# Substitutions in a minibinder against a heavy metal translocating P-type ATPase

The target was a heavy metal translocating P-type ATPase, possibly a single domain of it.

Target sequence: MKKAFIDIKGMDCASDAVEIERSLLKVKGVRSASVNYLVREGFVNVNNNVNEEKLKAAVKKTGHDVTNIRFEQEKR

Starting binder sequence: SLKEIVRMAIKVVEEAINVKSPKTQKSYLKELKEYAQAIREEAKEEGLEEIERIIDRIDKLIDIAEKNPGLYKHVLNGLRILLIKIEALL

All structures here were modeled, and every effect on binding is a prediction drawn from them, not a measurement.

## 1. Binder positions 77 and 84

When asparagine 77 to glycine and isoleucine 84 to leucine were modeled in helix 4, the complex was stabilized. Gly77, like the asparagine, only grazed target Asn36. Leu84 lost contact with target Lys3 but stayed against Phe5 and Phe43, aromatic strand residues that suit a hydrophobic partner. Binder Lys85 also gained a salt bridge to target Asp7. Neither substitution could be credited alone, and both were carried forward.

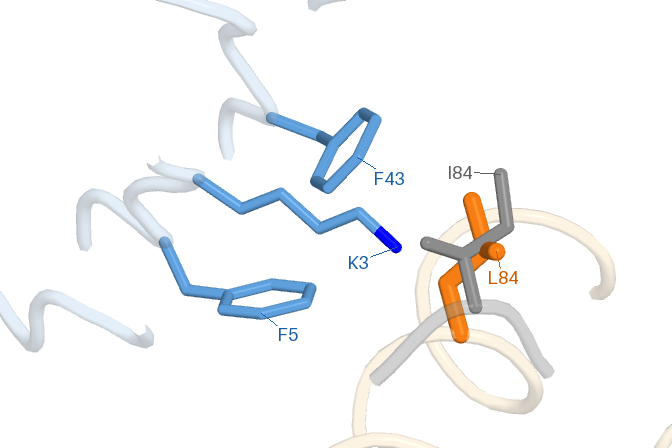
Isoleucine 84 to leucine near target Lys3, Phe5 and Phe43, with the old side chain gray, the new one orange and target residues blue. Only one of the repeated predictions is pictured each time, with dashes for its possible hydrogen bonds; only those that persist from model to model count as bonds in the text.

## 2. Binder positions 74 and 78

Given histidine 74 to isoleucine and glycine 78 to proline, the model expected greatly diminished binding. His74 had packed against target Tyr37 and hydrogen-bonded through its backbone to Asn36, while Gly78 had lain near Asn36 and Val39. The candidate had no reliable bound structure, perhaps because proline disrupted helix 4.

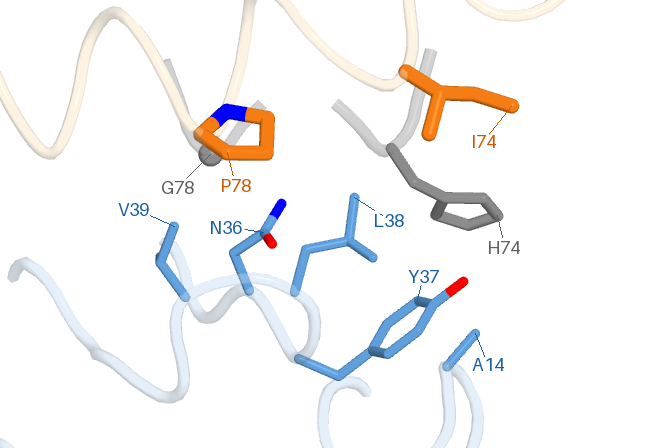
Histidine 74 to isoleucine and glycine 78 to proline near target Asn36, Tyr37 and Val39.

## 3. Binder positions 71 and 88

With leucine 71 to methionine and alanine 88 to arginine, the complex was predicted to be less stable. Met71 reached target Leu38, where the leucine had only brushed Tyr37. Arg88 kept the alanine's contacts with target Phe5 and Glu72, but brought a positive charge close to Arg70. Repulsion may have contributed, as may the loss of binder Lys85's salt bridge to target Asp7.

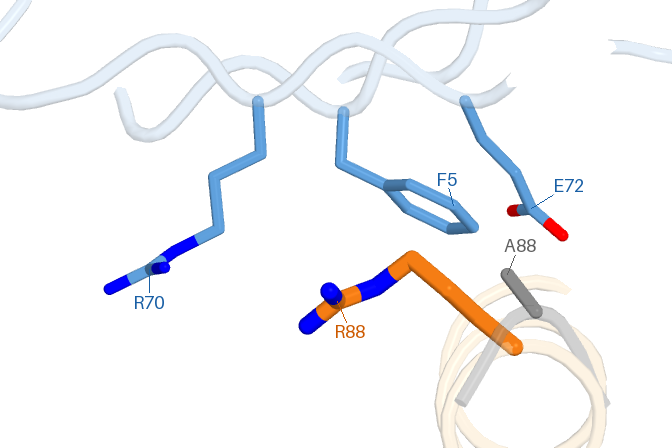
Alanine 88 to arginine near target Phe5, Arg70 and Glu72.

## 4. Binder positions 80, 81 and 89

Arginine 80 to aspartate, isoleucine 81 to phenylalanine and leucine 89 to aspartate likely made a far looser binder than the best design so far. The model could not place it with confidence. Arg80 and Leu89 had made only marginal contacts, whereas Ile81 had rested on target Ser34, Glu41 and Phe43. A ring may have been too bulky there, although the aspartates could also have been responsible.

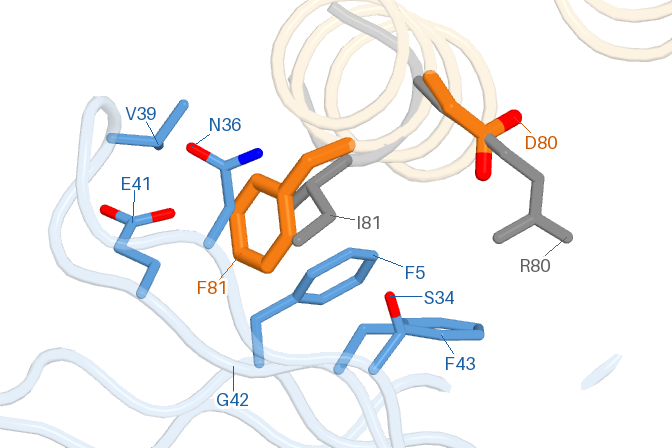
Isoleucine 81 to phenylalanine and arginine 80 to aspartate near target Ser34, Glu41 and Phe43.

## 5. Binder positions 77 and 81

Modeling glycine 77 to leucine and isoleucine 81 to tryptophan strongly destabilized the complex, leaving no dependable binding arrangement. Both substitutions added bulk, one beside target Asn36 and the other over Ser34, Glu41 and Phe43. Crowding plausibly kept helix 4 from lying against these strands.

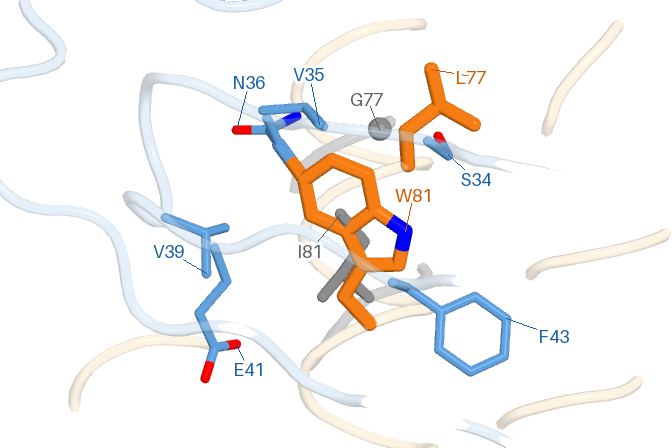
Isoleucine 81 to tryptophan and glycine 77 to leucine near target Ser34, Asn36 and Phe43.

## 6. Binder positions 61 and 74

For leucine 61 to lysine and histidine 74 to phenylalanine, the model anticipated much weaker binding. In helix 3, Lys61 still touched target Val39, but traded packing on Leu38 for a hydrogen bond to its backbone. Phe74 retained the histidine's contacts and added target Ala14 and Leu38, while binder Lys85 stopped packing on target Glu41. Placing a charge against the hydrophobic loop may have cost more than the new contacts returned.

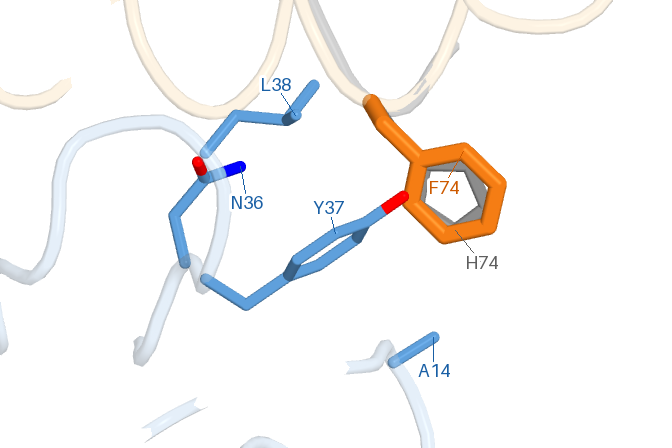
Histidine 74 to phenylalanine near target Ala14, Asn36, Tyr37 and Leu38.

## 7. Binder positions 4, 11 and 73

Once the binder acquired glutamate 4 to methionine, lysine 11 to valine and lysine 73 to glycine, the predicted complex was about as stable as before. None of these positions, in helices 1 and 4, contacted the target consistently before or after. The substitutions were not retained.

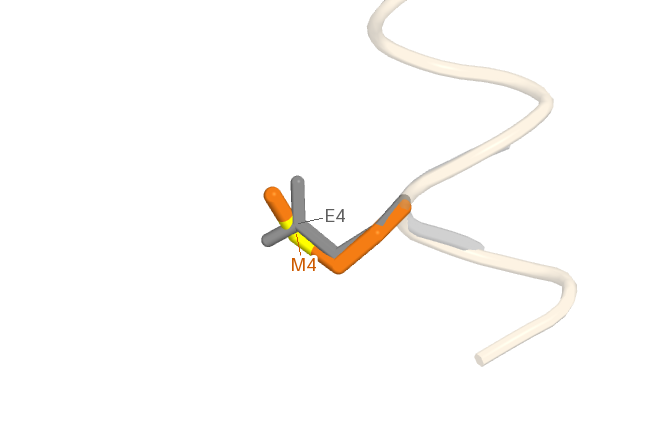
Glutamate 4 to methionine, with no target residue close enough to show.

## 8. Binder positions 57, 74 and 84

Arginine 57 to histidine, histidine 74 to lysine and leucine 84 to phenylalanine probably loosened binding greatly. Arg57, in helix 3, had formed a salt bridge with target Glu41 and a hydrogen bond to the Val39 backbone. The shorter, mostly uncharged histidine made neither, a plausible source of the decline. Lys74 and Phe84 preserved their predecessors' contacts, and Lys74 added target Leu38, which binder Leu61 no longer packed against.

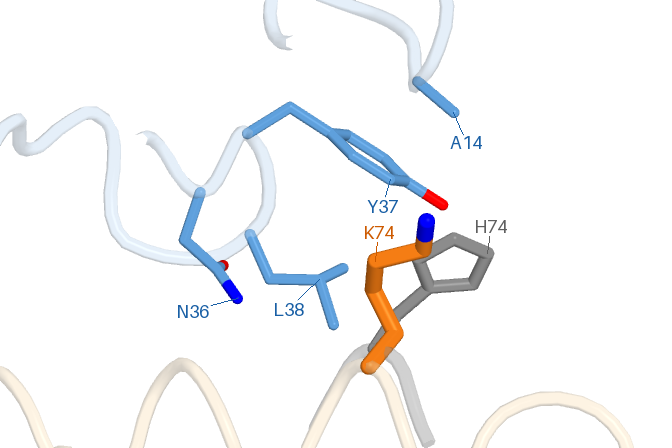
Histidine 74 to lysine near target Asn36, Tyr37 and Leu38.

## 9. Binder positions 57, 74 and 88

When arginine 57 to phenylalanine, histidine 74 to tyrosine and alanine 88 to tyrosine were modeled, the complex was destabilized. Phe57 packed on target Val39, a contact binder Leu61 lost, but could not reproduce the arginine's polar interactions. Tyr74 added target Ala14, and Tyr88 met the same residues as the alanine. Aromatic packing apparently did not make up for the missing salt bridge and hydrogen bond.

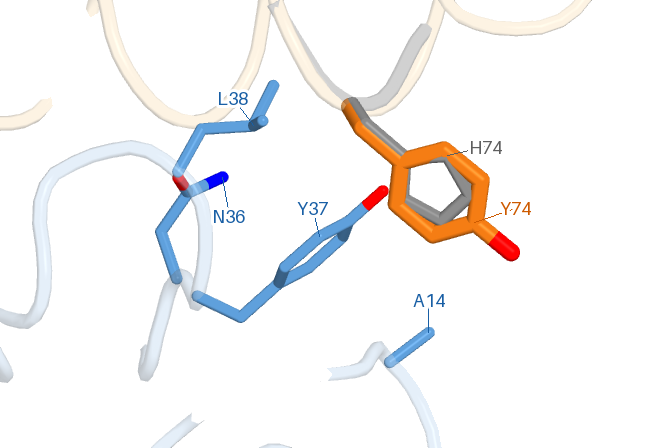
Histidine 74 to tyrosine near target Ala14, Asn36 and Tyr37.

## 10. Binder positions 4, 21 and 23

Given glutamate 4 to aspartate, serine 21 to aspartate and lysine 23 to arginine, the model expected essentially unaltered binding. These sites, in helix 1, a loop and helix 2, had no lasting target contact in either form. The best design so far stood.

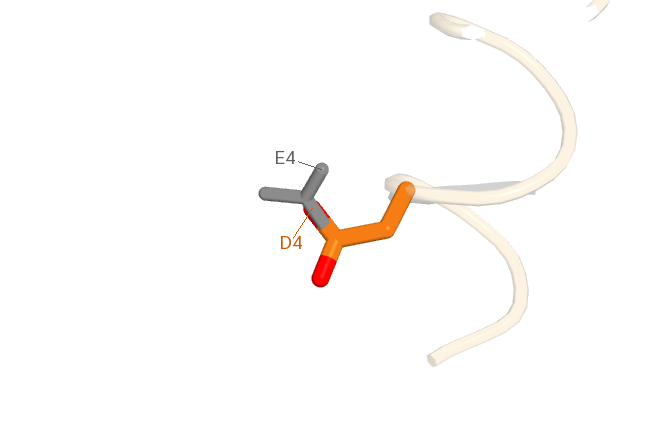
Glutamate 4 to aspartate, with no target residue within drawing range.

## 11. Binder positions 78 and 88

With glycine 78 to threonine and alanine 88 to tryptophan, the complex was predicted to be far less stable, and its geometry was uncertain. Gly78 had sat near target Asn36 and Val39, and Ala88 against Phe5 and Glu72. Either larger side chain might have pushed helix 4 away.

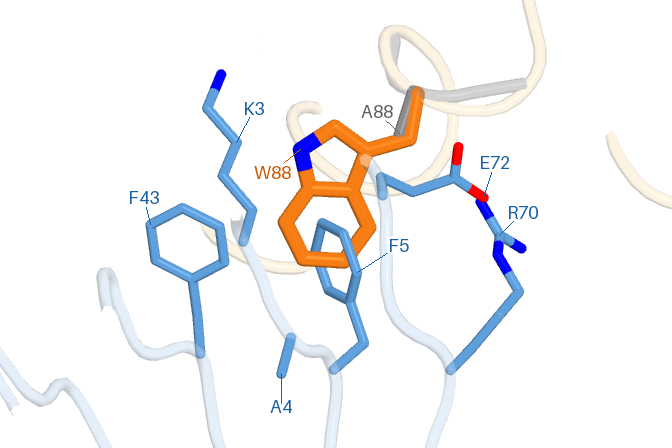
Alanine 88 to tryptophan, overlaid on the earlier design's pose, near target Phe5, Arg70 and Glu72.

## 12. Binder positions 71, 81 and 85

Leucine 71 to tyrosine, isoleucine 81 to glutamine and lysine 85 to arginine likely produced a much looser binder. Tyr71 only skimmed the target loop. Gln81 hydrogen-bonded to the backbone of target Glu41 but lost all of the isoleucine's packing. Arg85 kept the salt bridges to target Asp7 and Glu41, yet no longer packed on Phe5 or Glu41. This suggested that nonpolar contact with the strands mattered alongside charge pairing.

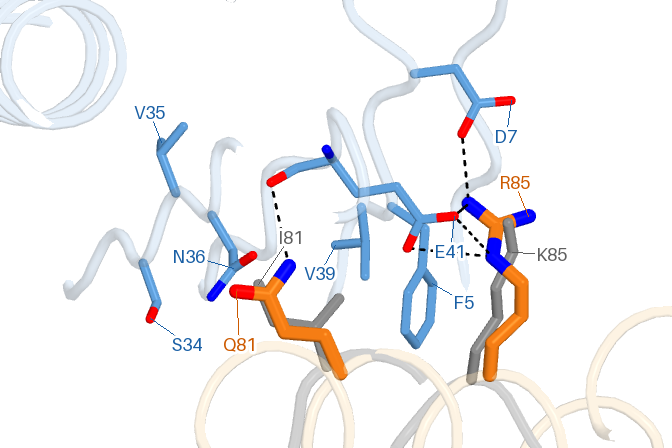
Isoleucine 81 to glutamine and lysine 85 to arginine near target Phe5, Asp7, Ser34 and Glu41.

## 13. Binder positions 61, 74 and 82

Modeling leucine 61 to serine, histidine 74 to phenylalanine and leucine 82 to proline severely destabilized the complex, and no trustworthy pose emerged. Both leucines had covered target Val39, with Leu61 also covering Leu38. Serine offered little hydrophobic surface, and proline may have distorted helix 4. Phe74 had been compatible with a bound structure in candidate 6, although that design was also predicted to bind much more weakly.

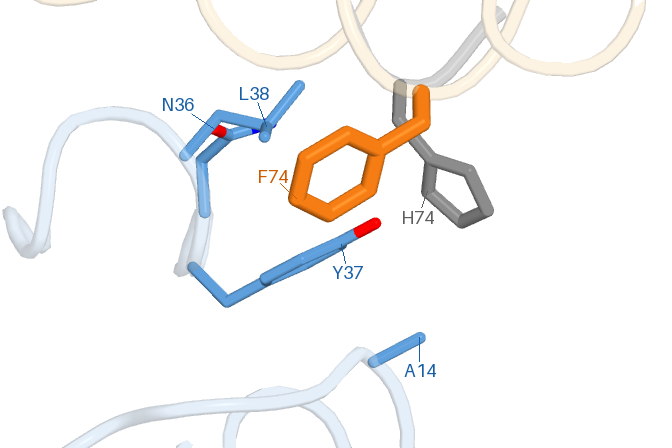
Histidine 74 to phenylalanine, superimposed on the earlier design's pose, near target Asn36, Tyr37 and Leu38.

## 14. Binder positions 82 and 88

Given leucine 82 to phenylalanine and alanine 88 to tyrosine, the model expected sharply diminished binding. Phe82 still packed on target Val39, and Tyr88 added packing and a hydrogen bond with Lys3. However, binder Arg57 lost its interactions with target Val39 and Glu41, and binder Ile81 lost contact with target Ser34. The larger rings may have shifted the binder at the expense of these existing contacts.

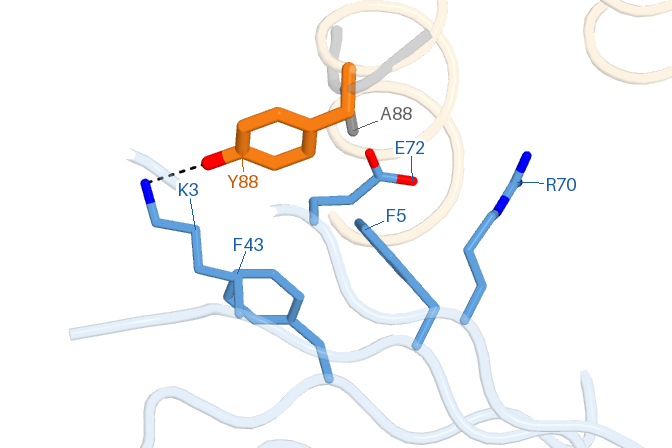
Alanine 88 to tyrosine near target Lys3, Phe5 and Glu72.

## 15. Binder positions 65 and 77

After alanine 65 to glycine and glycine 77 to serine, the predicted complex was roughly as stable as before. Position 65, in helix 3, remained without steady target contact. Ser77 lightly touched target Ser34 as well as Asn36, suggesting room for a small side chain. Neither substitution was kept.

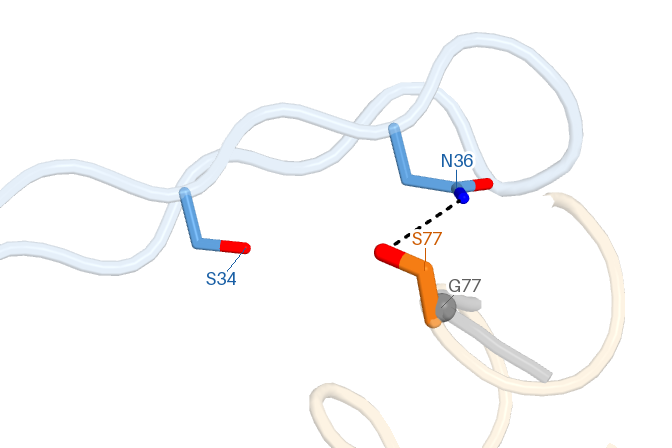
Glycine 77 to serine near target Ser34 and Asn36.

## 16. Binder positions 5, 70 and 79

Isoleucine 5 to threonine, glycine 70 to lysine and leucine 79 to methionine likely made a tighter binder than the best design so far. None of these positions, in helices 1 and 4, held a steady target contact before or after, so the contacts did not explain the gain. All three substitutions were carried forward.

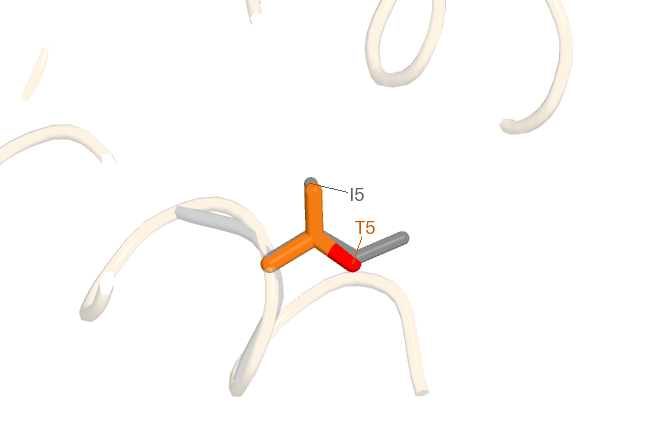
Isoleucine 5 to threonine, with no target residue near enough to appear.

## The final design

Candidate 16 was the best overall, combining Gly77 and Leu84 with Thr5, Lys70 and Met79. Its interface was modeled with confidence, and it was predicted to bind far better than the starting design.

Final binder sequence: SLKETVRMAIKVVEEAINVKSPKTQKSYLKELKEYAQAIREEAKEEGLEEIERIIDRIDKLIDIAEKNPKLYKHVLGGMRILLLKIEALL

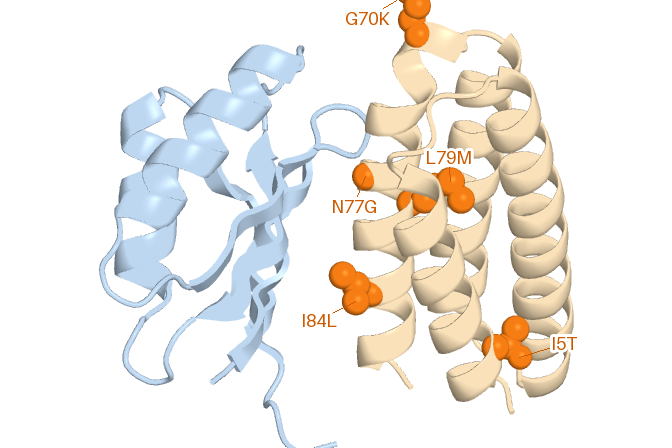
The final complex, with the target pale blue, the binder pale orange and side chains that differ from the start as orange spheres.

## What the predictions favored

Against the target's strands, the predictions favored aliphatic side chains on binder helix 4: Ile81 over Ser34, Glu41 and Phe43, Leu84 over Phe5 and Phe43, and a small Ala88 beside Phe5 and Glu72. At the target loop, they favored binder Leu61 on Leu38 and Val39, Leu82 on Val39, and His74 on Tyr37 and Leu38 with its backbone bonded to Asn36.

Long, positively charged side chains suited the target's acidic residues. Binder Arg57 paired with Glu41 and reached the Val39 backbone, while binder Lys85 bridged Asp7 and Glu41 and packed on Phe5. Binder Glu50, never varied, paired with target Arg70.

Because substitutions always came in groups, the cautions remained inferences. The predictions favored glycine or serine at binder position 77 and glycine at 78. They argued against proline in helix 4, aromatic bulk at 81, 82 or 88, polar residues at 61 or 81, replacement of Arg57 or His74, and positive charge near target Arg70.